The binder covered a surface of the target, a bacterial IPExxxVDY family protein, made up of one face of a helix, the loop that follows it and neighboring strands. The binder itself was an 86-residue minibinder. All structures and binding effects described here were computed, and none has been tested by experiment.

Target sequence: MQWLDEDFADACDFELLGLSSHLPPHRLAWELNQHLEWRLEFFKVLEIQQRKGHSEHTVYRYEDASSHGSQTWYVIENKAPNGMVARFKGGAEMDYLVQAMDETGAAVEAIGRIRPMRGINYILQLDPLESGAIEHLALMDIIPEAED

Starting binder sequence: MKVGNYTVEVRANKFGQYLVEVSTEDGEYSSFQPDGVPVADNLGFSPLPKETAIEALEKALEKDLEDELREAIEVALEEVKELPAQ

In silico complex, binder last:
């Protein structure tokens, strides 16, 4: 199902971080798992129609079903040869996005745990409404059965 | 471990996940998603449960691969099967 643009603002019930790292996606996911005791797994390849073709972005998923309730995380490869998932004003170009579903404060809390990790250049909180990618981020939990 | 021009590295963690890297001497990675399809940027395997990692490697071996890459993936598959979770 496709979303209308005005519906996207209501669907931005998540927190977003930008992460700069030279690690390839599989190694970053591995290091996050080791350091945070997460269980990120490959989830999907996010395909985005760009001006000059498709870009393909690896997405990892971890659902933390701890005693404090469910918290779903996505780690998203932002940059690909043919384009980016999200572009932010001011020229900030993140290698990865970290998406925490729901606005619980979990993402802000995770910044302090992630920032000191080896291989992380920097990490900061981003405003999802400024990403230019709300239609993709709002639908992240959907795995297309047919290209939709 | 080296197989021709490829370096094979397999790790297991205490959560039962496996990292598998098959890379060239140039540092490029060959990444095979759980369905065995190579990723364009040749990234290593995603952290995967043991059974999923085995399935991904077996699906990759169903493809028409050059001899050294096939051998490297076979080595990786054997290492995943033998390496216990830590």
């Amino acid at each position: 199902m496709q979303w209308l643009d005005e519906d996207f603002a209501d669907a931005c019930d998540f927190e977003l971080l930008g992460l700069s790292s030279h690690l390839p996606p599989h190694r970053l996911a591995w290091e996050l798992n080791q350091h945070l005791e997460w269980r990120l797994e490959f989830f999907k390849v996010l395909e985005i129609q760009q001006r000059k073709g498709h870009s393909e972005h690896t997405v990892y998923r971890y659902e933390d079903a701890s005693s404090h309730g469910s918290q779903t995380w996505y780690v998203i490869e932002n940059k690909a040869p043919n384009g980016m998932v999200a572009r932010f004003k001011g020229g900030a170009e993140m290698d990865y996005l970290v998406q925490a579903m729901d606005e619980t404060g979990a993402a802000v809390e995770a910044i302090g745990r992630i920032r000191p990790m080896r291989g992380i250049n920097y990490i900061l909180q981003l405003d999802p409404l400024e990403s230019g990618a709300i239609e993709h981020l709002a639908l992240m939990d959907i795995i297309p059965e047919a290209e939709d | 471990m080296k197989v021709g021009n490829y370096t094979v590295e397999v790790r297991a963690n205490k959560f039962g996940q496996y990292l598998v890297e098959v890379s060239t001497e140039d540092g490029e990675y060959s990444s095979f998603q759980p369905d065995g399809v190579p990723v364009a940027d040749n990234l290593g395997f995603s952290p995967l449960p043991k059974e999923t990692a085995i399935e991904a490697l077996e699906k990759a071996l169903e493809k028409d691969l050059e001899d050294e890459l096939r051998e490297a993936i076979e080595v990786a598959l054997e290492e995943v099967k033998e390496l216990p979770a830590q």

The target's helix presented His26, Arg27, Trp30 and Asn33, its loop Glu37 and Arg39, and its strands Glu41, Phe42 and Tyr60. Each variant was built on, and compared with, the best design up to that point, called the working design.

## Variant 1: G44S/P49L

Binder Gly44, in the fourth strand, grazed target His26, and Pro49, in the following loop, rested on target Glu41. The variant was a poorer predicted binder and was dropped. Ser44 leaned against His26, Leu49 found no lasting partner, and the pose shifted. Either crowding near His26 or loss of the rigid proline could have been responsible.

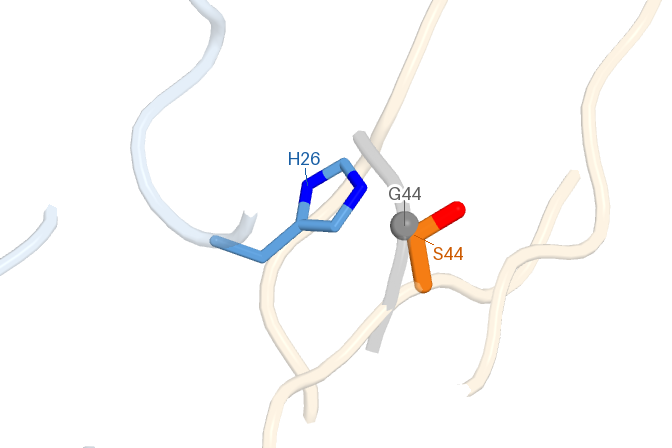
G44S beside target His26, with the old side chain in gray, the new one in orange and target residues in blue. The close-ups each come from a single predicted structure, whose polar contacts are dashed; the discussion ignores those that don't recur across predictions.

## Variant 2: F15W/P47G

Binder Phe15, in a loop, lay against target Glu37 and Arg39, while Pro47, in the fourth strand, met target Ala29, Trp30 and Tyr60. The pair was predicted to improve binding and entered the working design. Trp15 kept the same partners, Gly47 only brushed target Leu40 and Glu41, and binder Ser46 settled against His26 and Trp30. The larger ring may have covered the target's loop better, or removing proline may have let the strand reseat; the edits were not tested separately.

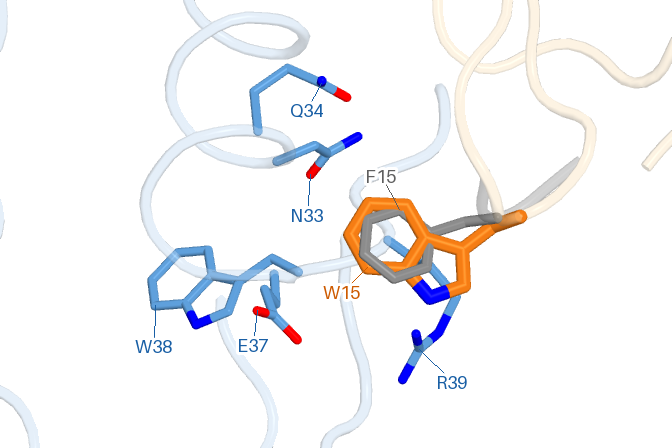
F15W with target Asn33, Gln34, Glu37, Trp38 and Arg39.

## Variant 3: Y29H

Binder Tyr29 reached from a loop to target Pro24 and His26. With histidine there, the design was predicted to bind far more weakly, so tyrosine stayed. His29 held no persistent contact, suggesting that the smaller, more polar ring could not cover this patch.

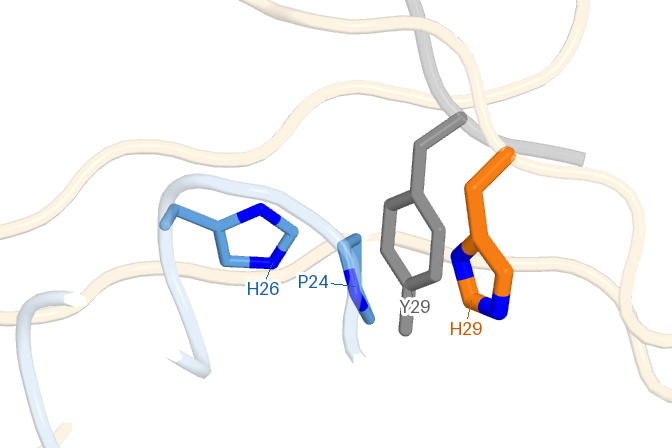
Y29H near target Pro24 and His26.

## Variant 4: S31N/G36D/V37P

All three edits fell in binder loop positions. Ser31 lightly touched target Thr58 and Glu77, whereas Gly36 and Val37 had no regular partners. This variant was expected to be a stronger binder and became the working design. Asn31 hydrogen-bonded to Thr58 and Glu77 and lay against target Val45 and Glu56, plausibly because its amide reached farther than the serine hydroxyl. Asp36 and Pro37 did not engage the target, although they may have contributed by shaping the loop.

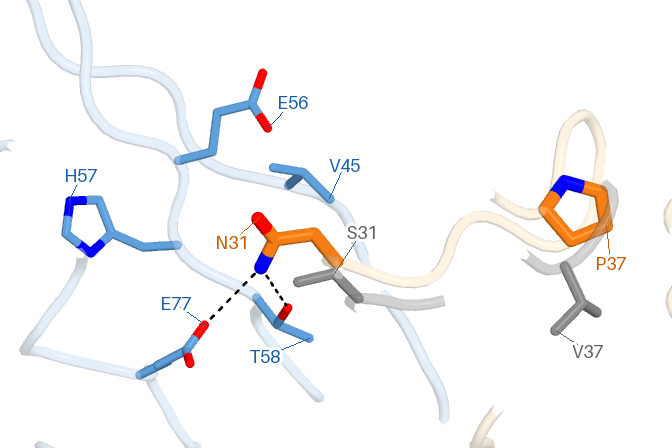
S31N and V37P with target Val45, Glu56, His57, Thr58 and Glu77.

## Variant 5: K14Y/G44R/F45L

Binder Lys14, in a loop, formed a salt bridge with target Glu37. In the fourth strand, Gly44 and Phe45 skimmed target His26, with Phe45 also near target Tyr60. The edits were expected to reduce affinity sharply and were discarded. No reliable binding arrangement emerged. Loss of the charge pair and a long arginine beside His26 were both possible causes.

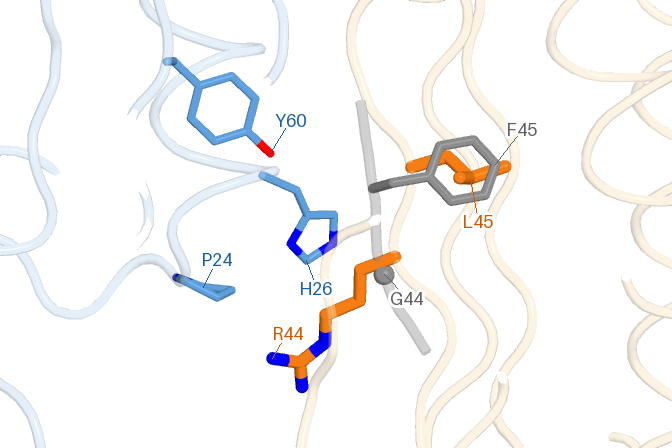
G44R and F45L near target Pro24, His26 and Tyr60.

## Variant 6: R11A/Y18F/E21S

Binder Arg11, in the second strand, lay on target Trp30, which Tyr18 in the third strand just reached. Binder Glu21, also in the third strand, hydrogen-bonded to target His26 and formed a salt bridge with Arg27. The combination was predicted to impair binding and was not kept. Ala11 and Phe18 preserved the Trp30 contacts, and Ser21 still bonded to His26. The salt bridge and the packing of position 21 against His26 were gone, a likely though unisolated cause.

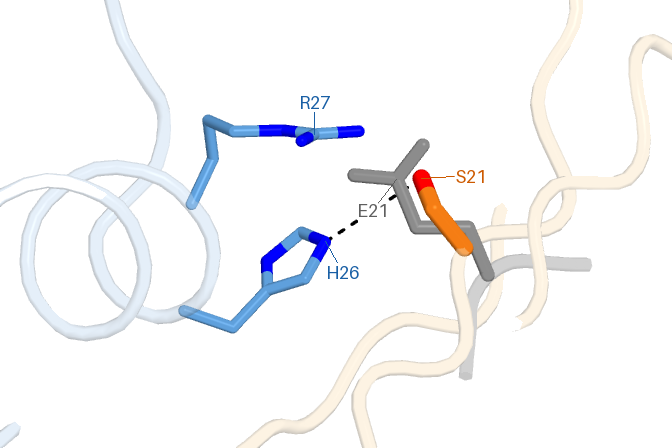
E21S facing target His26 and Arg27.

## Variant 7: Y18D/L19N

In the binder's third strand, Leu19 sat against target Trp30 and Tyr18 made only glancing contact with it. The result was a much poorer predicted binder, which was set aside. The complex could not be modeled with confidence. Small polar side chains probably suited the broad indole poorly, and may also have destabilized the binder's sheet.

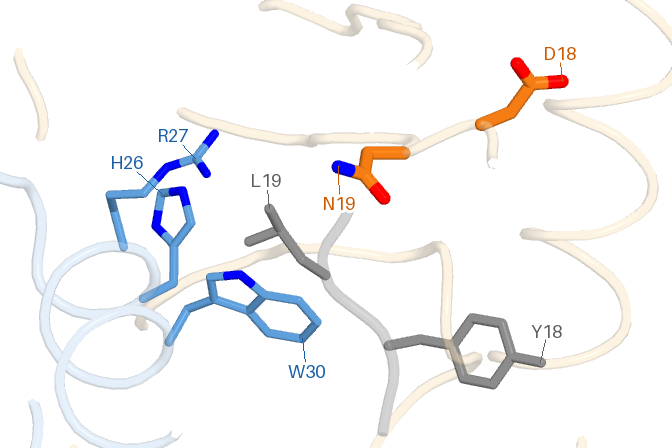
L19N and Y18D overlaid on the earlier design's pose, with target His26, Arg27 and Trp30.

## Variant 8: L48V

Binder Leu48, in the fourth strand, had no consistent contact with the target. Valine was expected to enhance affinity and was carried forward. Val48 itself only grazed target Phe42, but binder Phe32 now met that ring, binder Leu19 met target Arg27, and the backbone of binder Ser46 hydrogen-bonded to target Tyr60, while Ser46 left Trp30. Beta-branched valine favors strand geometry, so it may have acted indirectly by positioning its neighbors.

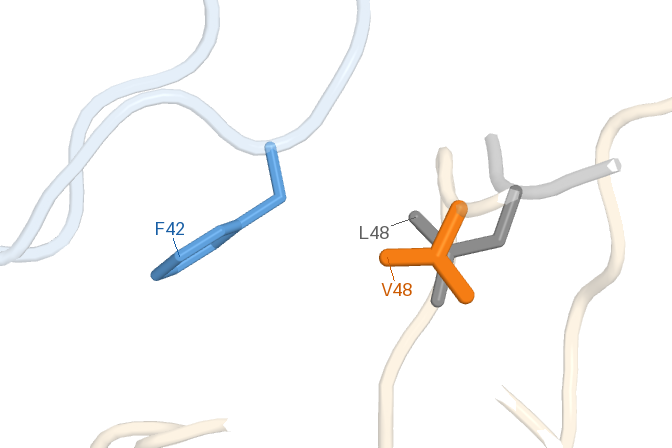
L48V next to target Phe42.

## Variant 9: G44Y

Binder Gly44 still made only marginal contact with target His26. The tyrosine variant was predicted to bind more weakly, and glycine was retained. Tyr44 and binder Leu19 both came to rest on His26, but binder Tyr29 lost that contact and gained target Pro25. The added ring appeared to compete for a site that was already occupied.

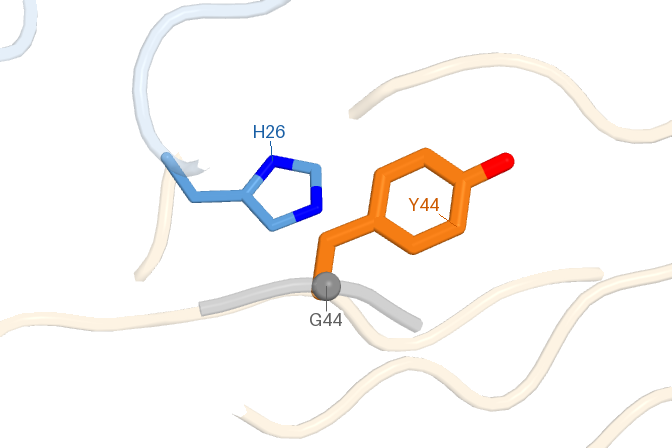
G44Y beside target His26.

## Variant 10: N13G/E21R/F32P

Binder Asn13, in the second strand, touched target Trp30; Glu21 engaged target His26 and Arg27; and Phe32, in a loop, lay on target Phe42. Together the edits were predicted to impair binding severely and were rejected. The model gave no dependable placement of the binder. Arginine would have set a positive charge opposite Arg27, but the other edits also stripped away contacts and changed backbone flexibility.

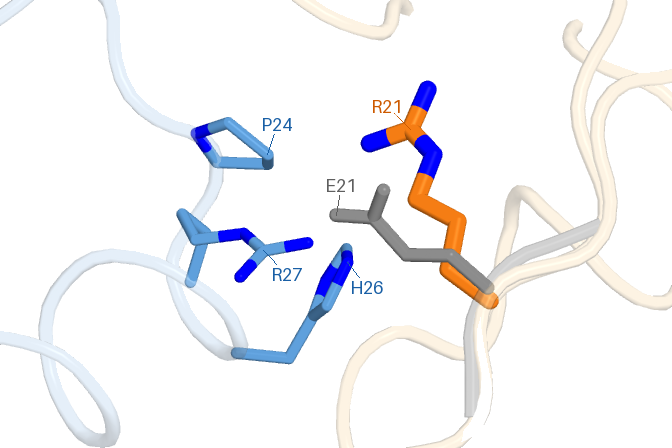
E21R superimposed on the earlier design's pose, with target Pro24, His26 and Arg27.

## Variant 11: R11K/E21K

Binder Arg11 lay on target Trp30, close to the like charge of target Arg27, with which binder Glu21 was paired. The double lysine variant was expected to be a far weaker binder and went no further. Its position on the target was uncertain. Since R11K preserved charge, the reversal at position 21, turning attraction into repulsion, was the more likely cause.

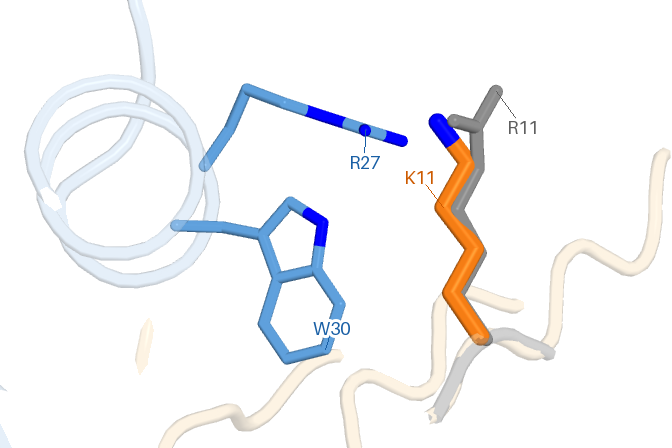
R11K laid onto the earlier design's pose, with target Arg27 and Trp30.

## Variant 12: N13I/S46K

Binder Asn13 contacted target Trp30. Ser46, in the fourth strand, nestled against target His26 and hydrogen-bonded to its backbone and to target Tyr60. The edits were expected to reduce affinity greatly and were not adopted. No well-defined complex was obtained. Lysine probably could neither fit the serine's space nor reproduce its hydroxyl bonds, although N13I may have shared the blame.

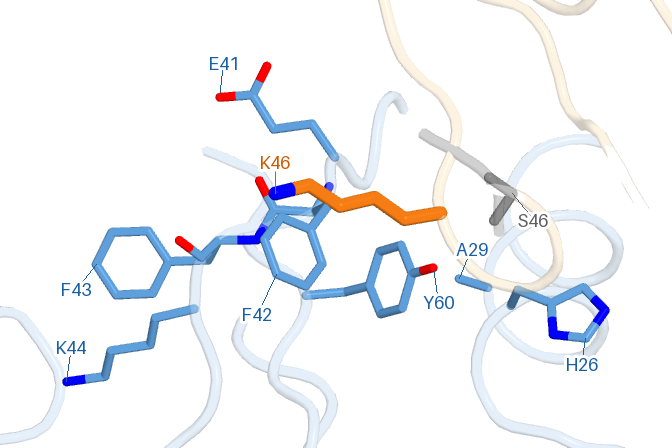
S46K overlaid on the earlier design's pose, with target His26, Ala29, Glu41, Phe42, Phe43, Lys44 and Tyr60.

## Variant 13: G44F

Phenylalanine replaced binder Gly44 at the fringe of target His26. This was a far poorer predicted binder, and the working design stood. Phe44 and binder Leu19 lay against His26, and binder Trp15 reached target Asn33. These added contacts did not explain the loss, or why it exceeded that with tyrosine. The position may need glycine's small size or backbone freedom.

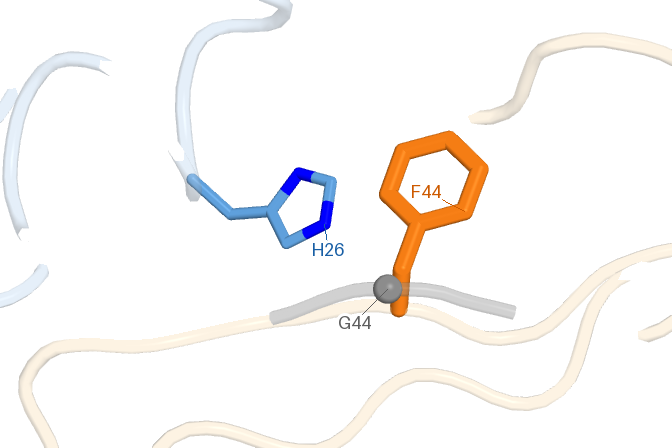
G44F beside target His26.

## Variant 14: E9D

Binder Glu9, in the second strand, formed a salt bridge with target Arg27. Aspartate left predicted binding essentially unchanged and was not taken up. Asp9 made the same bridge, suggesting that either acid was long enough to reach the flexible arginine.

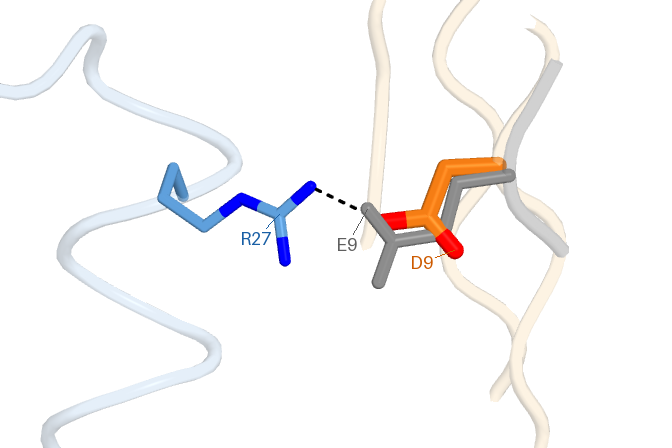
E9D opposite target Arg27.

## Variant 15: F45T/S46W

Binder Phe45 brushed target His26, and its neighbor Ser46 was hydrogen-bonded to target His26 and Tyr60. The variant was predicted to bind much more weakly and was abandoned. It could not be placed on the target with any certainty. As with lysine, a bulky residue at position 46 probably overfilled a snug polar site, though losing the Phe45 ring may also have mattered.

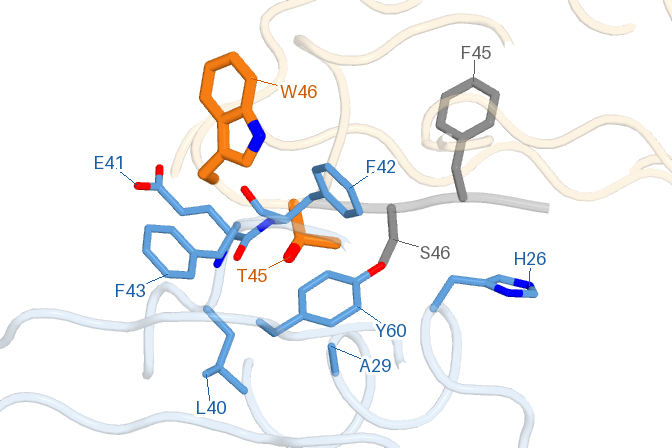
S46W and F45T superimposed on the earlier design's pose, with target His26, Ala29, Leu40, Glu41, Phe42, Phe43 and Tyr60.

## Variant 16: R11V/E21H/G44T

Binder Arg11 touched target Trp30, Glu21 bonded to target His26 and Arg27, and Gly44 bordered His26. A much weaker binder was expected from these edits, so none was retained. Modeling did not settle on a trustworthy complex. The variant both removed the acid at position 21 and added a side chain at 44, and either could have accounted for the result.

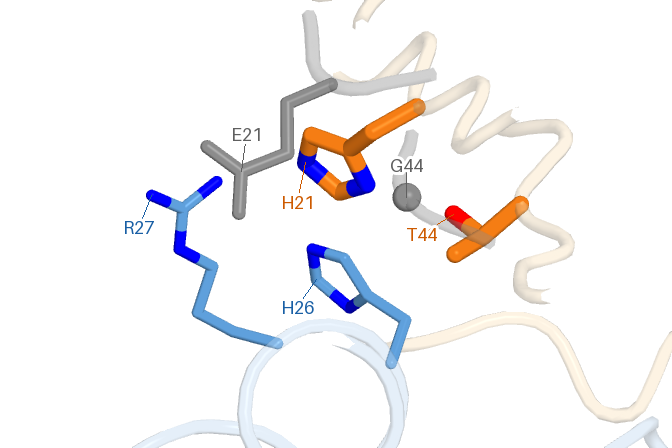
E21H and G44T near target His26 and Arg27.

## Variant 17: R11E/E55K

Binder Arg11 rested on target Trp30 near the positive Arg27, while Glu55, in the binder's first helix, had no stable target contact. The variant was predicted to bind about as tightly as the working design, which was kept. Glu11 gained a salt bridge with Arg27 and a hydrogen bond to Trp30, and Lys55 stayed clear of the target. The contacts did not explain the lack of gain. Perhaps binder Glu9 and Glu21 already satisfied Arg27, or E55K offset a benefit.

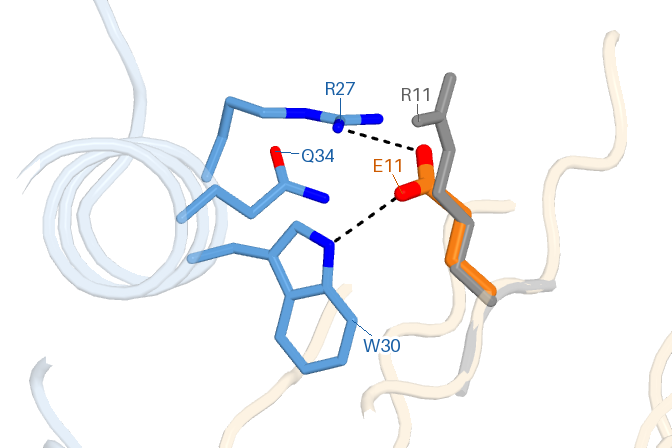
R11E with target Arg27, Trp30 and Gln34.

## Final design and target preferences

The best design was variant 8, carrying F15W, S31N, G36D, V37P, P47G and L48V. It was predicted to bind far more tightly than the starting design, with a confidently modeled interface.

Final binder sequence: MKVGNYTVEVRANKWGQYLVEVSTEDGEYSNFQPDDPPVADNLGFSGVPKETAIEALEKALEKDLEDELREAIEVALEEVKELPAQ

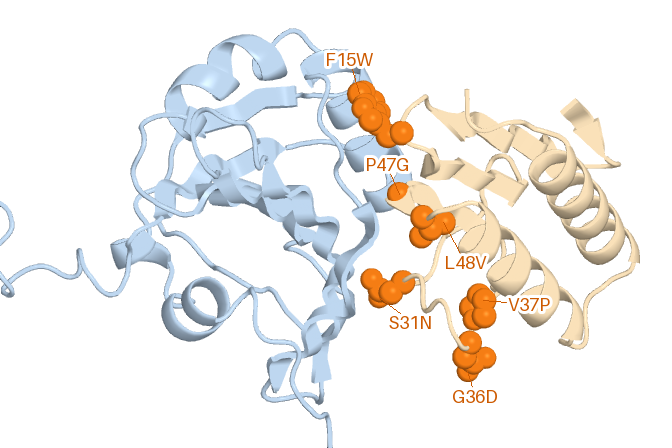
The final complex, with the target in pale blue, the binder in pale orange and side chains that differ from the start as orange spheres.

At the target's helix, the predictions favored acids facing Arg27: glutamate or aspartate at binder position 9, and glutamate at 21, which also bonded to His26. Target Trp30 was covered by binder Arg11, Asn13 and the nonpolar Leu19. Around target His26, the favored arrangement was tyrosine at binder position 29, a small hydrogen-bonding serine at 46 and glycine at 44.

Elsewhere, the favored design placed Trp15 over target Glu37 and Arg39, the Gln17 amide against target Asn33 and the Leu40 backbone, and the Asn31 amide against target Thr58 and Glu77. Binder Phe32 and Pro34 covered target Phe42, whose backbone hydrogen-bonded to that of binder Gly47, with valine preferred to leucine at 48.

The predictions argued against aromatic rings at binder position 44 and histidine at 29, each tested alone. From combined edits, they also disfavored other side chains at 44, loss or reversal of the charge at 21, bulk at 46, and small polar residues at 18 and 19.